# Designing a minibinder against a ferritin-like protein

Our target was a ferritin-like domain-containing protein from Alphaproteobacteria. The site was a largely hydrophobic surface formed by helices, with loops and several charged side chains around it.

Target sequence: MTSRWTLDTVAWHRFDSTLVDPDLLAVVKAAALIEANAADYVAYLCNVFADDPEFVAAAQHWGVEEEQHGAALGRWAELADPSFDFAAALHSFRVLYHVPVELAHSIRGSRVGELIARQVVETGTSSFYSAIRDAAREPVLTEVAGRIASDEFFITVCSPVSPNTMTIGATSASSHA

The starting minibinder, 78 residues long: MFSKNFSLVELFIYLLAQAFGIEFPDSDEIIDEALKKLKEKAKSSGSKKTFYERLADIFKGFKDFSKKYGFKFKRRKK

Structure prediction before any mutation:
């Protein structure tokens, strides 16, 4: 149920404000807000796939890990910018953007489309956090981004949905959905 | 309401939020502007060149995915 790591296992005592890159800080703030909204996206997916209890269980497990990712990124951002109120920013973000959790069908046109979109997101977020890890000079950010990148890669590889049966364009130009 | 002067952070939020099913304002121009800005930053950043190139690749992936599977960026209506 839990991630390979928790917030308490992060070496927060190593935080060094003099090594914070303002461009990375801005990107991390955005990532924290996106990750912290995983619960709404999980609820949406559970409605779309309501007749697949194995998928629902996997989505709920993924949601727990994403919530931890958002919490870690949010804590780092508040350390890096003491004027940044993550809870207030998250509230404003949710007012402006809304996941349609009440829908029972895919907003992407099909359940296969939802699975493909999820694969693209998971691959992209692993690459994104690896890029942050490699660019960061602040050691706590390097650790947090590295741990999240490993989680996103592990989720992609260990997904209960088979990539072969659901990959439309990645293995063949003639694949059909 | 969104400002027309989008920072790279706002454009990143747009693209990632689309992947979570949050609909965006109605312009493919926003994605193209993000790619242009990321490529410009990559040319001028020195030590962060690779970071901006990797971000550009990620955004291009979302754009290509959206075009391939018929997803459209739409302005959220109240």
């Amino acid at each position: 149920m839990t991630s390979r790591w928790t917030l308490d296992t992060v070496a927060w005592h190593r935080f060094d404000s003099t090594l914070v890159d303002p461009d990375l800080l801005a990107v991390v703030k955005a990532a924290a807000l996106i990750e912290a909204n995983a619960a709404d996206y999980v609820a949406y997916l559970c409605n779309v796939f309501a007749d697949d209890p194995e998928f629902v269980a996997a989505a709920q497990h993924w949601g727990v890990e994403e919530e931890q990712h958002g919490a870690a990124l949010g804590r780092w951002a508040e350390l890096a910018d003491p004027s940044f109120d993550f809870a207030a920013a998250l509230h404003s973000f949710r007012v402006l953007y809304h996941v349609p959790v009440e829908l029972a069908h895919s907003i992407r046109g099909s359940r296969v489309g939802e699975l493909i979109a999820r694969q693209v997101v998971e691959t992209g977020t692993s690459s994104f956090y690896s890029a942050i890890r490699d660019a960061a000079r602040e050691p706590v950010l390097t650790e947090v981004a590295g741990r999240i990148a490993s989680d996103e890669f592990f989720i992609t590889v260990c997904s209960p949905v088979s990539p072969n049966t659901m990959t439309i364009g990645a293995t063949s130009a003639s694949s059909h959905a | 309401m969104f400002s027309k002067n989008f920072s790279l952070v706002e454009l990143f939020i747009y693209l990632l939020a689309q992947a979570f099913g949050i609909e965006f304002p109605d312009s493919d121009e926003i994605i193209d502007e993000a790619l242009k800005k990321l490529k410009e930053k990559a040319k001028s950043s020195g030590s962060k060149k690779t970071f901006y190139e990797r971000l550009a690749d990620i955004f291009k992936g979302f754009k290509d995915f959206s075009k391939k599977y018929g997803f459209k960026f739409k302005r959220r209506k109240k």

At the outset, the binder's first helix lay against target A30, I34 and F128, while its third ran along target V120, F128 and A131. Every structure here was predicted, and every verdict on binding was computed from those structures rather than measured. Each variant was built from the best design so far, the working design, and compared with it.

## M1Q and Q18P

We begin at the binder's tip, where M1 grazed target L96, and in the first helix, where Q18 made a backbone hydrogen bond to target R108. Together, the substitutions were predicted to be helpful, and both were kept.

Neither new residue held a steady contact. The binder shifted, however, bringing F12 against target V27 and I22 against target F93. That repositioning may explain the gain, though neither substitution can be credited alone.

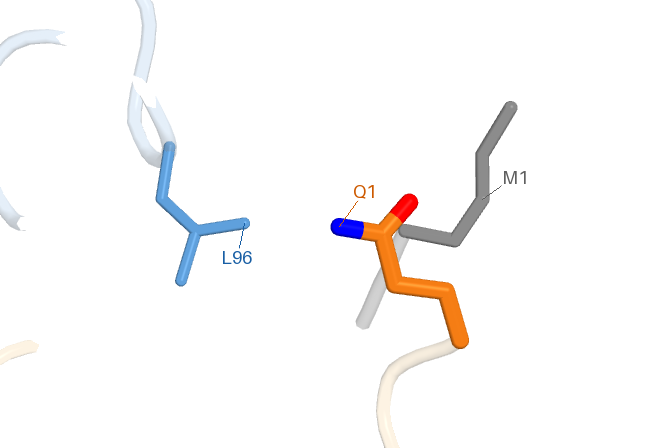
M1Q beside target L96, with the old side chain in gray, the new one in orange and the target in blue. In every panel, a dashed line is a polar contact in that particular model; the text goes by what most predictions agree on, which may be fewer bonds.

## V9F and F71L

V9, in the first helix, rested on target A26, K29 and A30, while F71, in the tail, had no regular partner. This variant was predicted to stabilize the complex and became the working design.

F9 now covered target K29, A30 and L33, binder I13 also reached that leucine, and L71 met target R108. Broader hydrophobic packing probably helped, but either substitution could have been responsible.

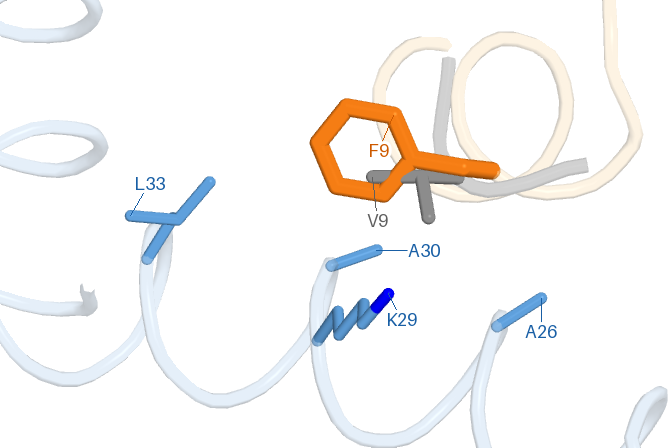
V9F with target A26, K29, A30 and L33.

## G61Y

G61 sat in the third helix with no lasting hold on the target. Tyrosine here was predicted to be harmful, so glycine stayed.

The ring did find target V120, T123 and G124, and the tyrosine hydrogen-bonded to the valine's backbone. Meanwhile, binder L8 lost target D23 and A26, and I13 lost target A30. Making room for the ring may have loosened the first helix, so that a local gain cost more elsewhere.

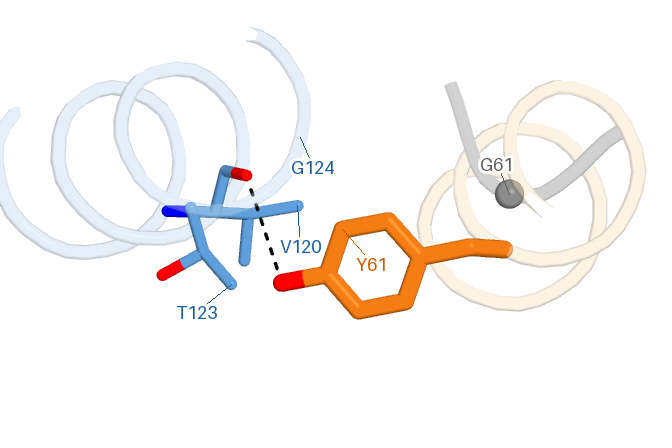
G61Y with target V120, T123 and G124.

## S66F

Farther along the same helix, S66 also lacked a steady target contact. The substitution was predicted to stabilize the complex and was carried forward.

F66 settled against target R108 and V121, and binder P18 gained a backbone hydrogen bond to that arginine. The ring likely covered surface beyond serine's reach: both valine and the long side chain of arginine make good neighbors for an aromatic group.

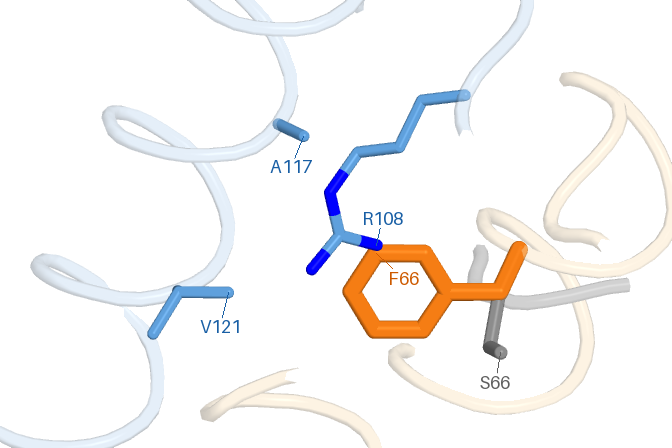
S66F with target R108, A117 and V121.

## F24V

In the loop after the first helix, F24 leaned on target Y97. Valine was predicted to destabilize the complex and was dropped.

V24 made no consistent contact with the target. A small branched side chain was probably a poor replacement for packing between aromatic rings.

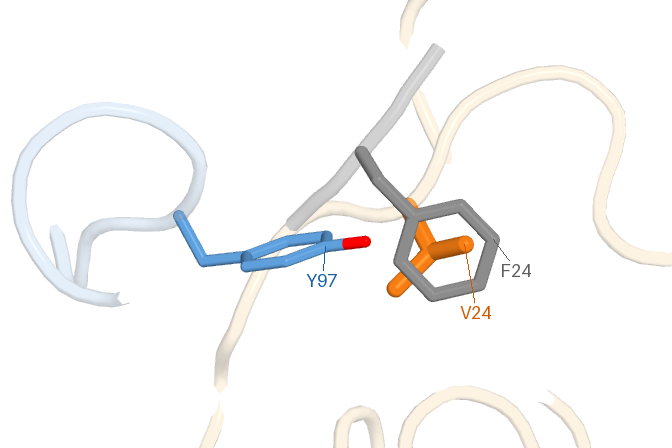
F24V beside target Y97.

## K4R and Y69A

K4, in the opening loop, had no steady partner, and Y69, in the third helix, only brushed target R108. The pair was predicted to be harmless but offered no advantage, so the working design stood.

Neither replacement engaged the target, although binder F20 picked up target A38. Both original side chains seemed to contribute little.

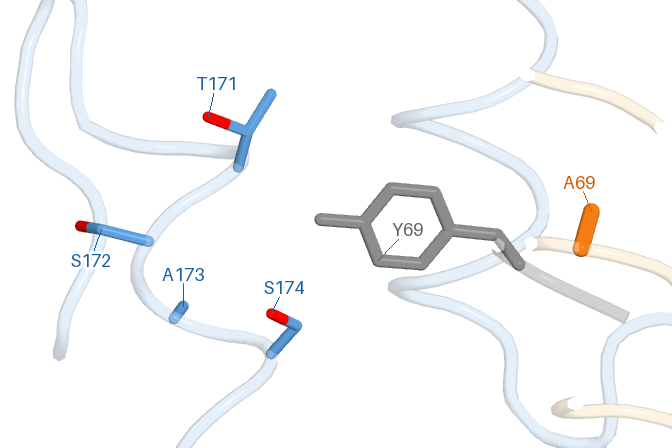
Y69A with target T171, S172, A173 and S174.

## D26Y

D26 was a binder loop residue without a persistent target contact. The variant was predicted to be harmful and was set aside.

Y26 found no partner either. Elsewhere, binder P18 lost its hydrogen bond to target R108, and F20 exchanged target E35 and W62 for T125. The effect may have been indirect, perhaps through the shape of the loop.

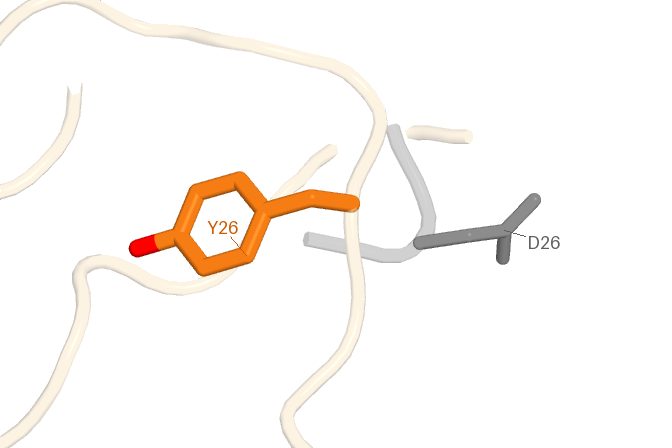
D26Y, with no target residue near enough to be drawn.

## L16Q

Back in the first helix, L16 nestled among target A31, I34 and F128. Glutamine was predicted to destabilize the complex severely, and leucine was retained.

Of those partners, Q16 kept only I34, and binder F59 also lost target F128. An amide in such an oily pocket gives up hydrogen bonds to water with little in return, which likely contributed to the large penalty.

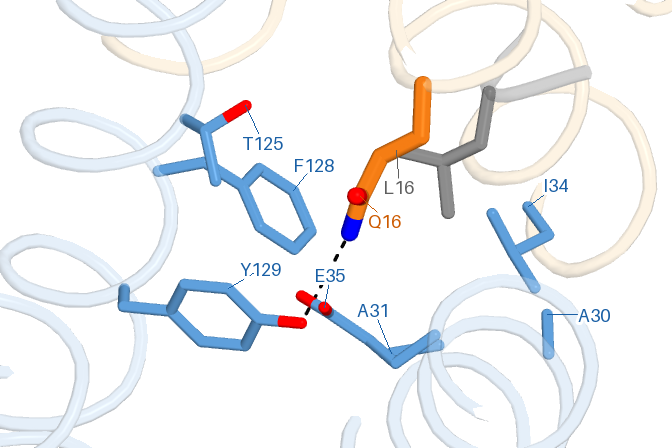
L16Q among target residues including A31, I34, T125 and F128.

## E10K and D26Y

Neither E10, in the first helix, nor D26, in the loop, regularly touched the target. The combination was predicted to be very harmful and was discarded.

The new residues made no steady contacts, but the binder moved: L8, L16 and F20 lost target A26, A31 and E35, respectively. Since D26Y alone had cost less, the charge reversal apparently added damage, by a route the contacts did not reveal.

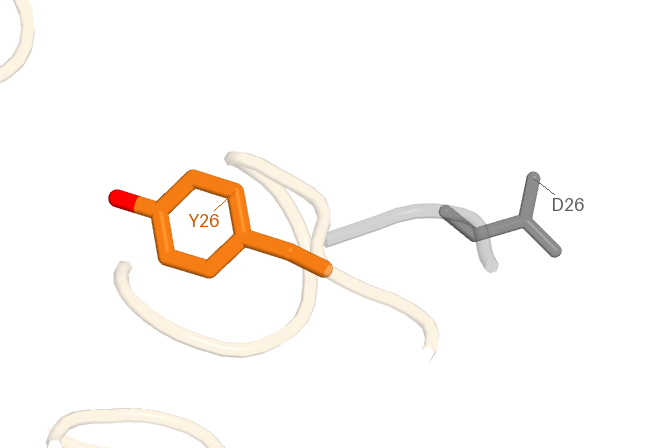
D26Y, with the old binder laid onto the new pose and no target residue close enough to show.

## G70R

Just past the third helix, G70 skimmed target I107 and R108. Arginine was predicted to be harmless, with no real gain, and was not adopted.

R70 had no stable partner, while binder Y69 came against target R108 and G113. These small changes at the edge may have balanced out.

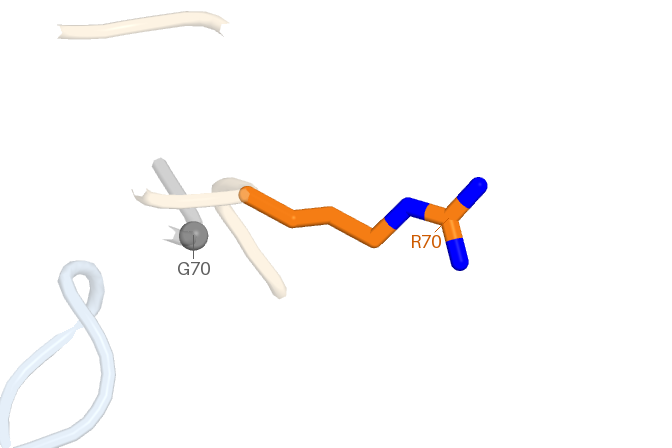
G70R, with no target residue within drawing range.

## K4R and F24V

Here K4, which lacked a target partner, changed alongside F24, which lay on target Y97. The substitutions were predicted to destabilize the complex, and neither was kept.

R4 stayed free, and binder K41 lost its salt bridge to target D23. This time V24 did touch target Y97. Given the earlier result for F24V alone, valine was the likelier cause, perhaps because it offered less surface even when in contact.

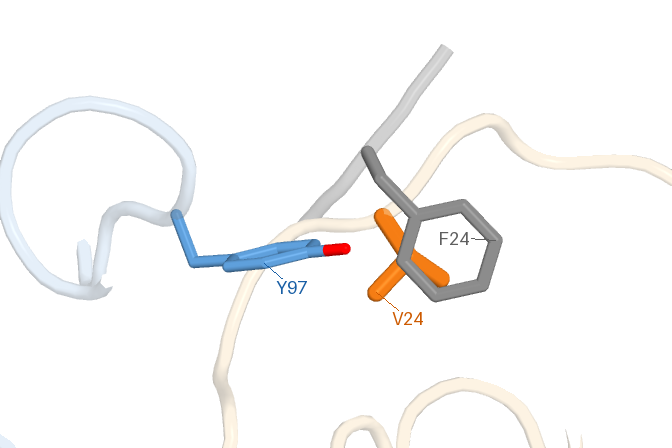
F24V and the neighboring target Y97.

## I13V and F62Y

I13, in the first helix, spanned target A30, L33, I34, F93 and Y97. F62, in the third, covered target V120, V121 and G124. This variant was predicted to be harmful, leaving the working design unchanged.

V13 lost target A30 and L33, whereas Y62 kept the same neighbors. Shortening the isoleucine plausibly left a gap, although placing a hydroxyl against a nonpolar surface could also have cost something.

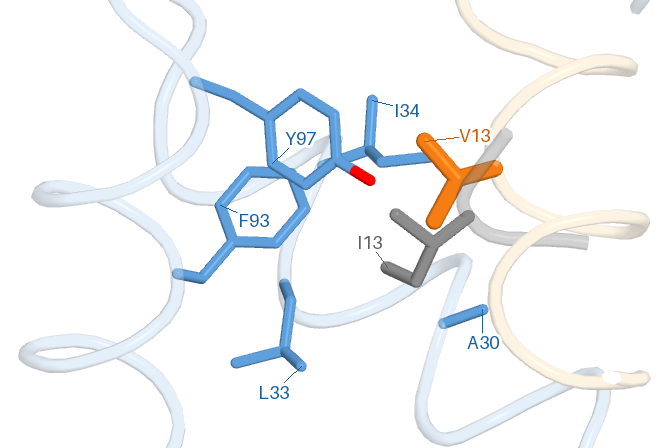
I13V with target A30, L33, I34, F93 and Y97.

## F12A and F65A

F12, in the first helix, touched target V27 and F128, and F65, in the third, lay over target I116, A117 and V120. Removing both rings was predicted to destabilize the complex, so they remained.

A12 retained only target V27, and A65 only target V120. Binder K41 and K48 also lost contacts with target D23. Reduced hydrophobic burial was the likely cause, with each ring's share unresolved.

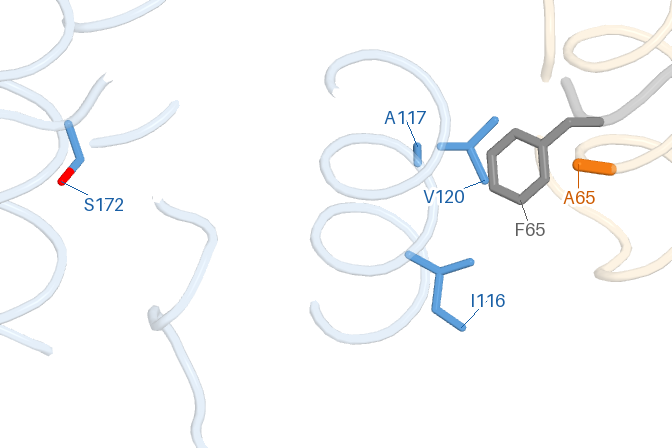
F65A with target I116, A117, V120 and S172.

## K78Q

At the binder's C-terminus, K78 made glancing contact with target E102. Glutamine was predicted to be harmless, leaving matters about level, and the working design kept lysine.

Q78 had no steady contact. An exposed charge on a presumably mobile tail probably added little.

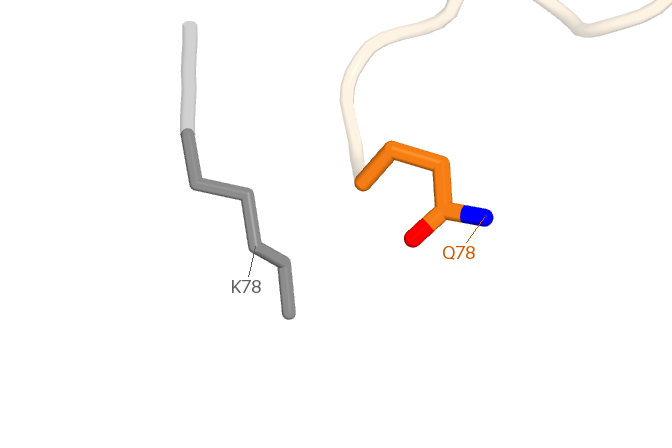
K78Q, with the old binder overlaid on the new pose and no target residue near enough to appear.

## E10I and I13V

Both substitutions fell in the first helix, where E10 had no regular partner and I13 touched target A30, L33, I34, F93 and Y97. They were predicted to destabilize the complex strongly and were not retained.

I10 merely grazed target Y97, and V13 held only target I34 and F93. Thinner packing offered one explanation. Both variants that replaced E10 had fared very poorly, hinting that it supported the binder's own structure, but it was never changed alone.

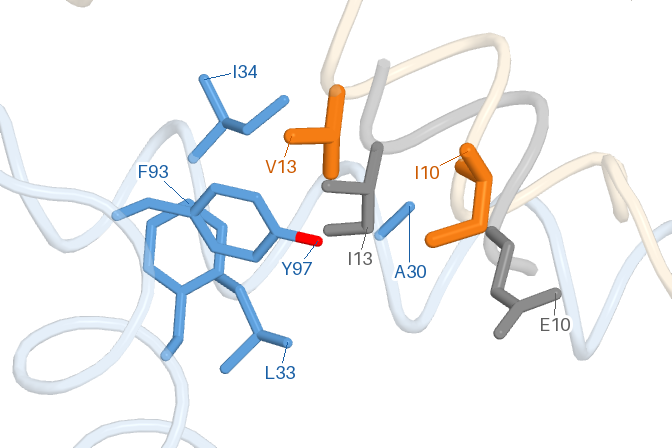
I13V and E10I with target A30, L33, I34, F93 and Y97.

## F12L and F20D

In the same helix, F12 met target V27 and F128, while F20 sat against target I34, E35 and W62. The pair was predicted to be highly harmful and was rejected.

The binder shifted, L12 lost target F128, and D20 only brushed target I34, Y41, V99 and R108. A carboxylate probably suited this largely hydrophobic patch poorly, especially near the target's acidic E35, though losing the F12 ring may also have mattered.

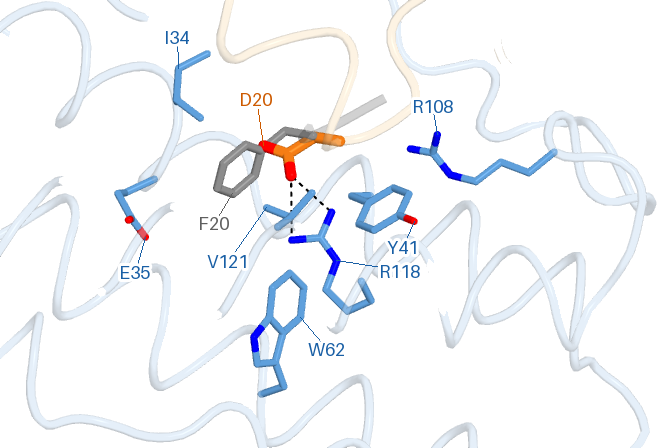
F20D among target residues including I34, E35, Y41, W62 and R108.

## F24T and Y52V

Loop residue F24 rested on target Y97, and Y52, in the third helix, both touched and hydrogen-bonded to target D23. These substitutions were predicted to destabilize the complex greatly, and the working design stayed as it was.

T24 still reached target Y97, but V52 lost its hold, and several contacts along the first helix disappeared. Valine's side chain cannot form a hydrogen bond, and that loss may have compounded the removal of the loop's ring.

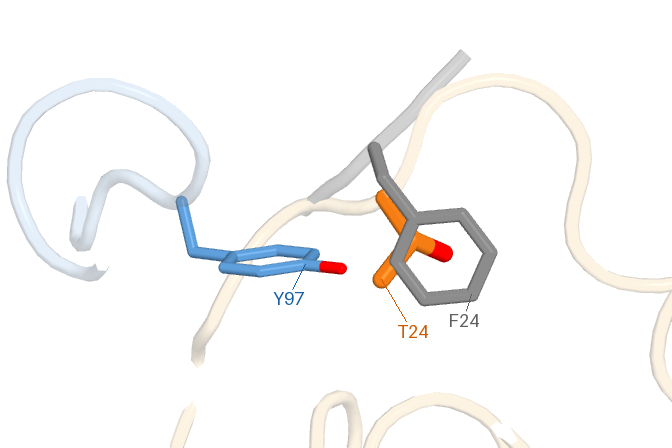
F24T beside target Y97.

## The resulting design and what this target wants

The best design overall carried M1Q, V9F, Q18P, S66F and F71L. It was predicted to form a much more favorable complex than the starting design, with a confidently modelled interface.

Final sequence: QFSKNFSLFELFIYLLAPAFGIEFPDSDEIIDEALKKLKEKAKSSGSKKTFYERLADIFKGFKDFFKKYGLKFKRRKK

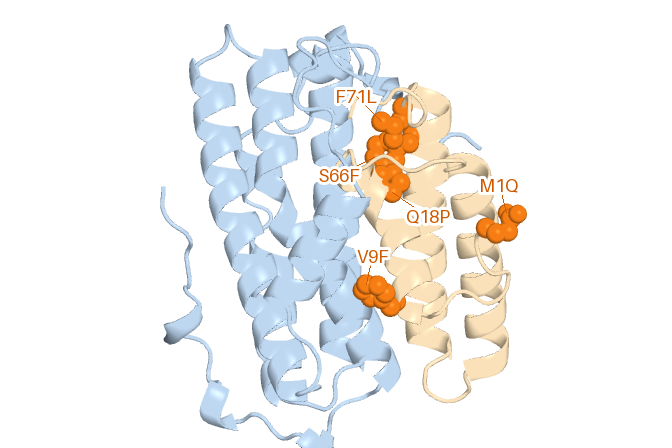
The whole final complex, with the target in pale blue, the binder in pale orange and side chains that differ from the start as orange spheres.

So what should we take away? The predictions favored two helices presenting large hydrophobic side chains. On the first, F9, F12, I13, L16 and F20 covered the surface around target A30, I34, W62 and F128, with the clearest evidence for leucine at position 16. On the third, F62, F65 and F66 lay around target V120 and V121, and S66F was the only gain traced to a single substitution. Binder F51, L55, I58 and F59 extended this face, though they went untested.

Around that core, the models favored an aromatic ring at binder position 24 against target Y97. They also placed binder K41, K48 and the hydrogen-bonding Y52 at target D23, and binder R54 at target D134, although none of these polar contacts was tested alone.

The predictions argued against shrinking the core side chains or making them polar, adding a bulky ring at binder position 61, and assuming that binder E10 and D26 were free to change because they lacked target contacts. Added bulk looked most promising where it reached new surface without disturbing the rest of the interface.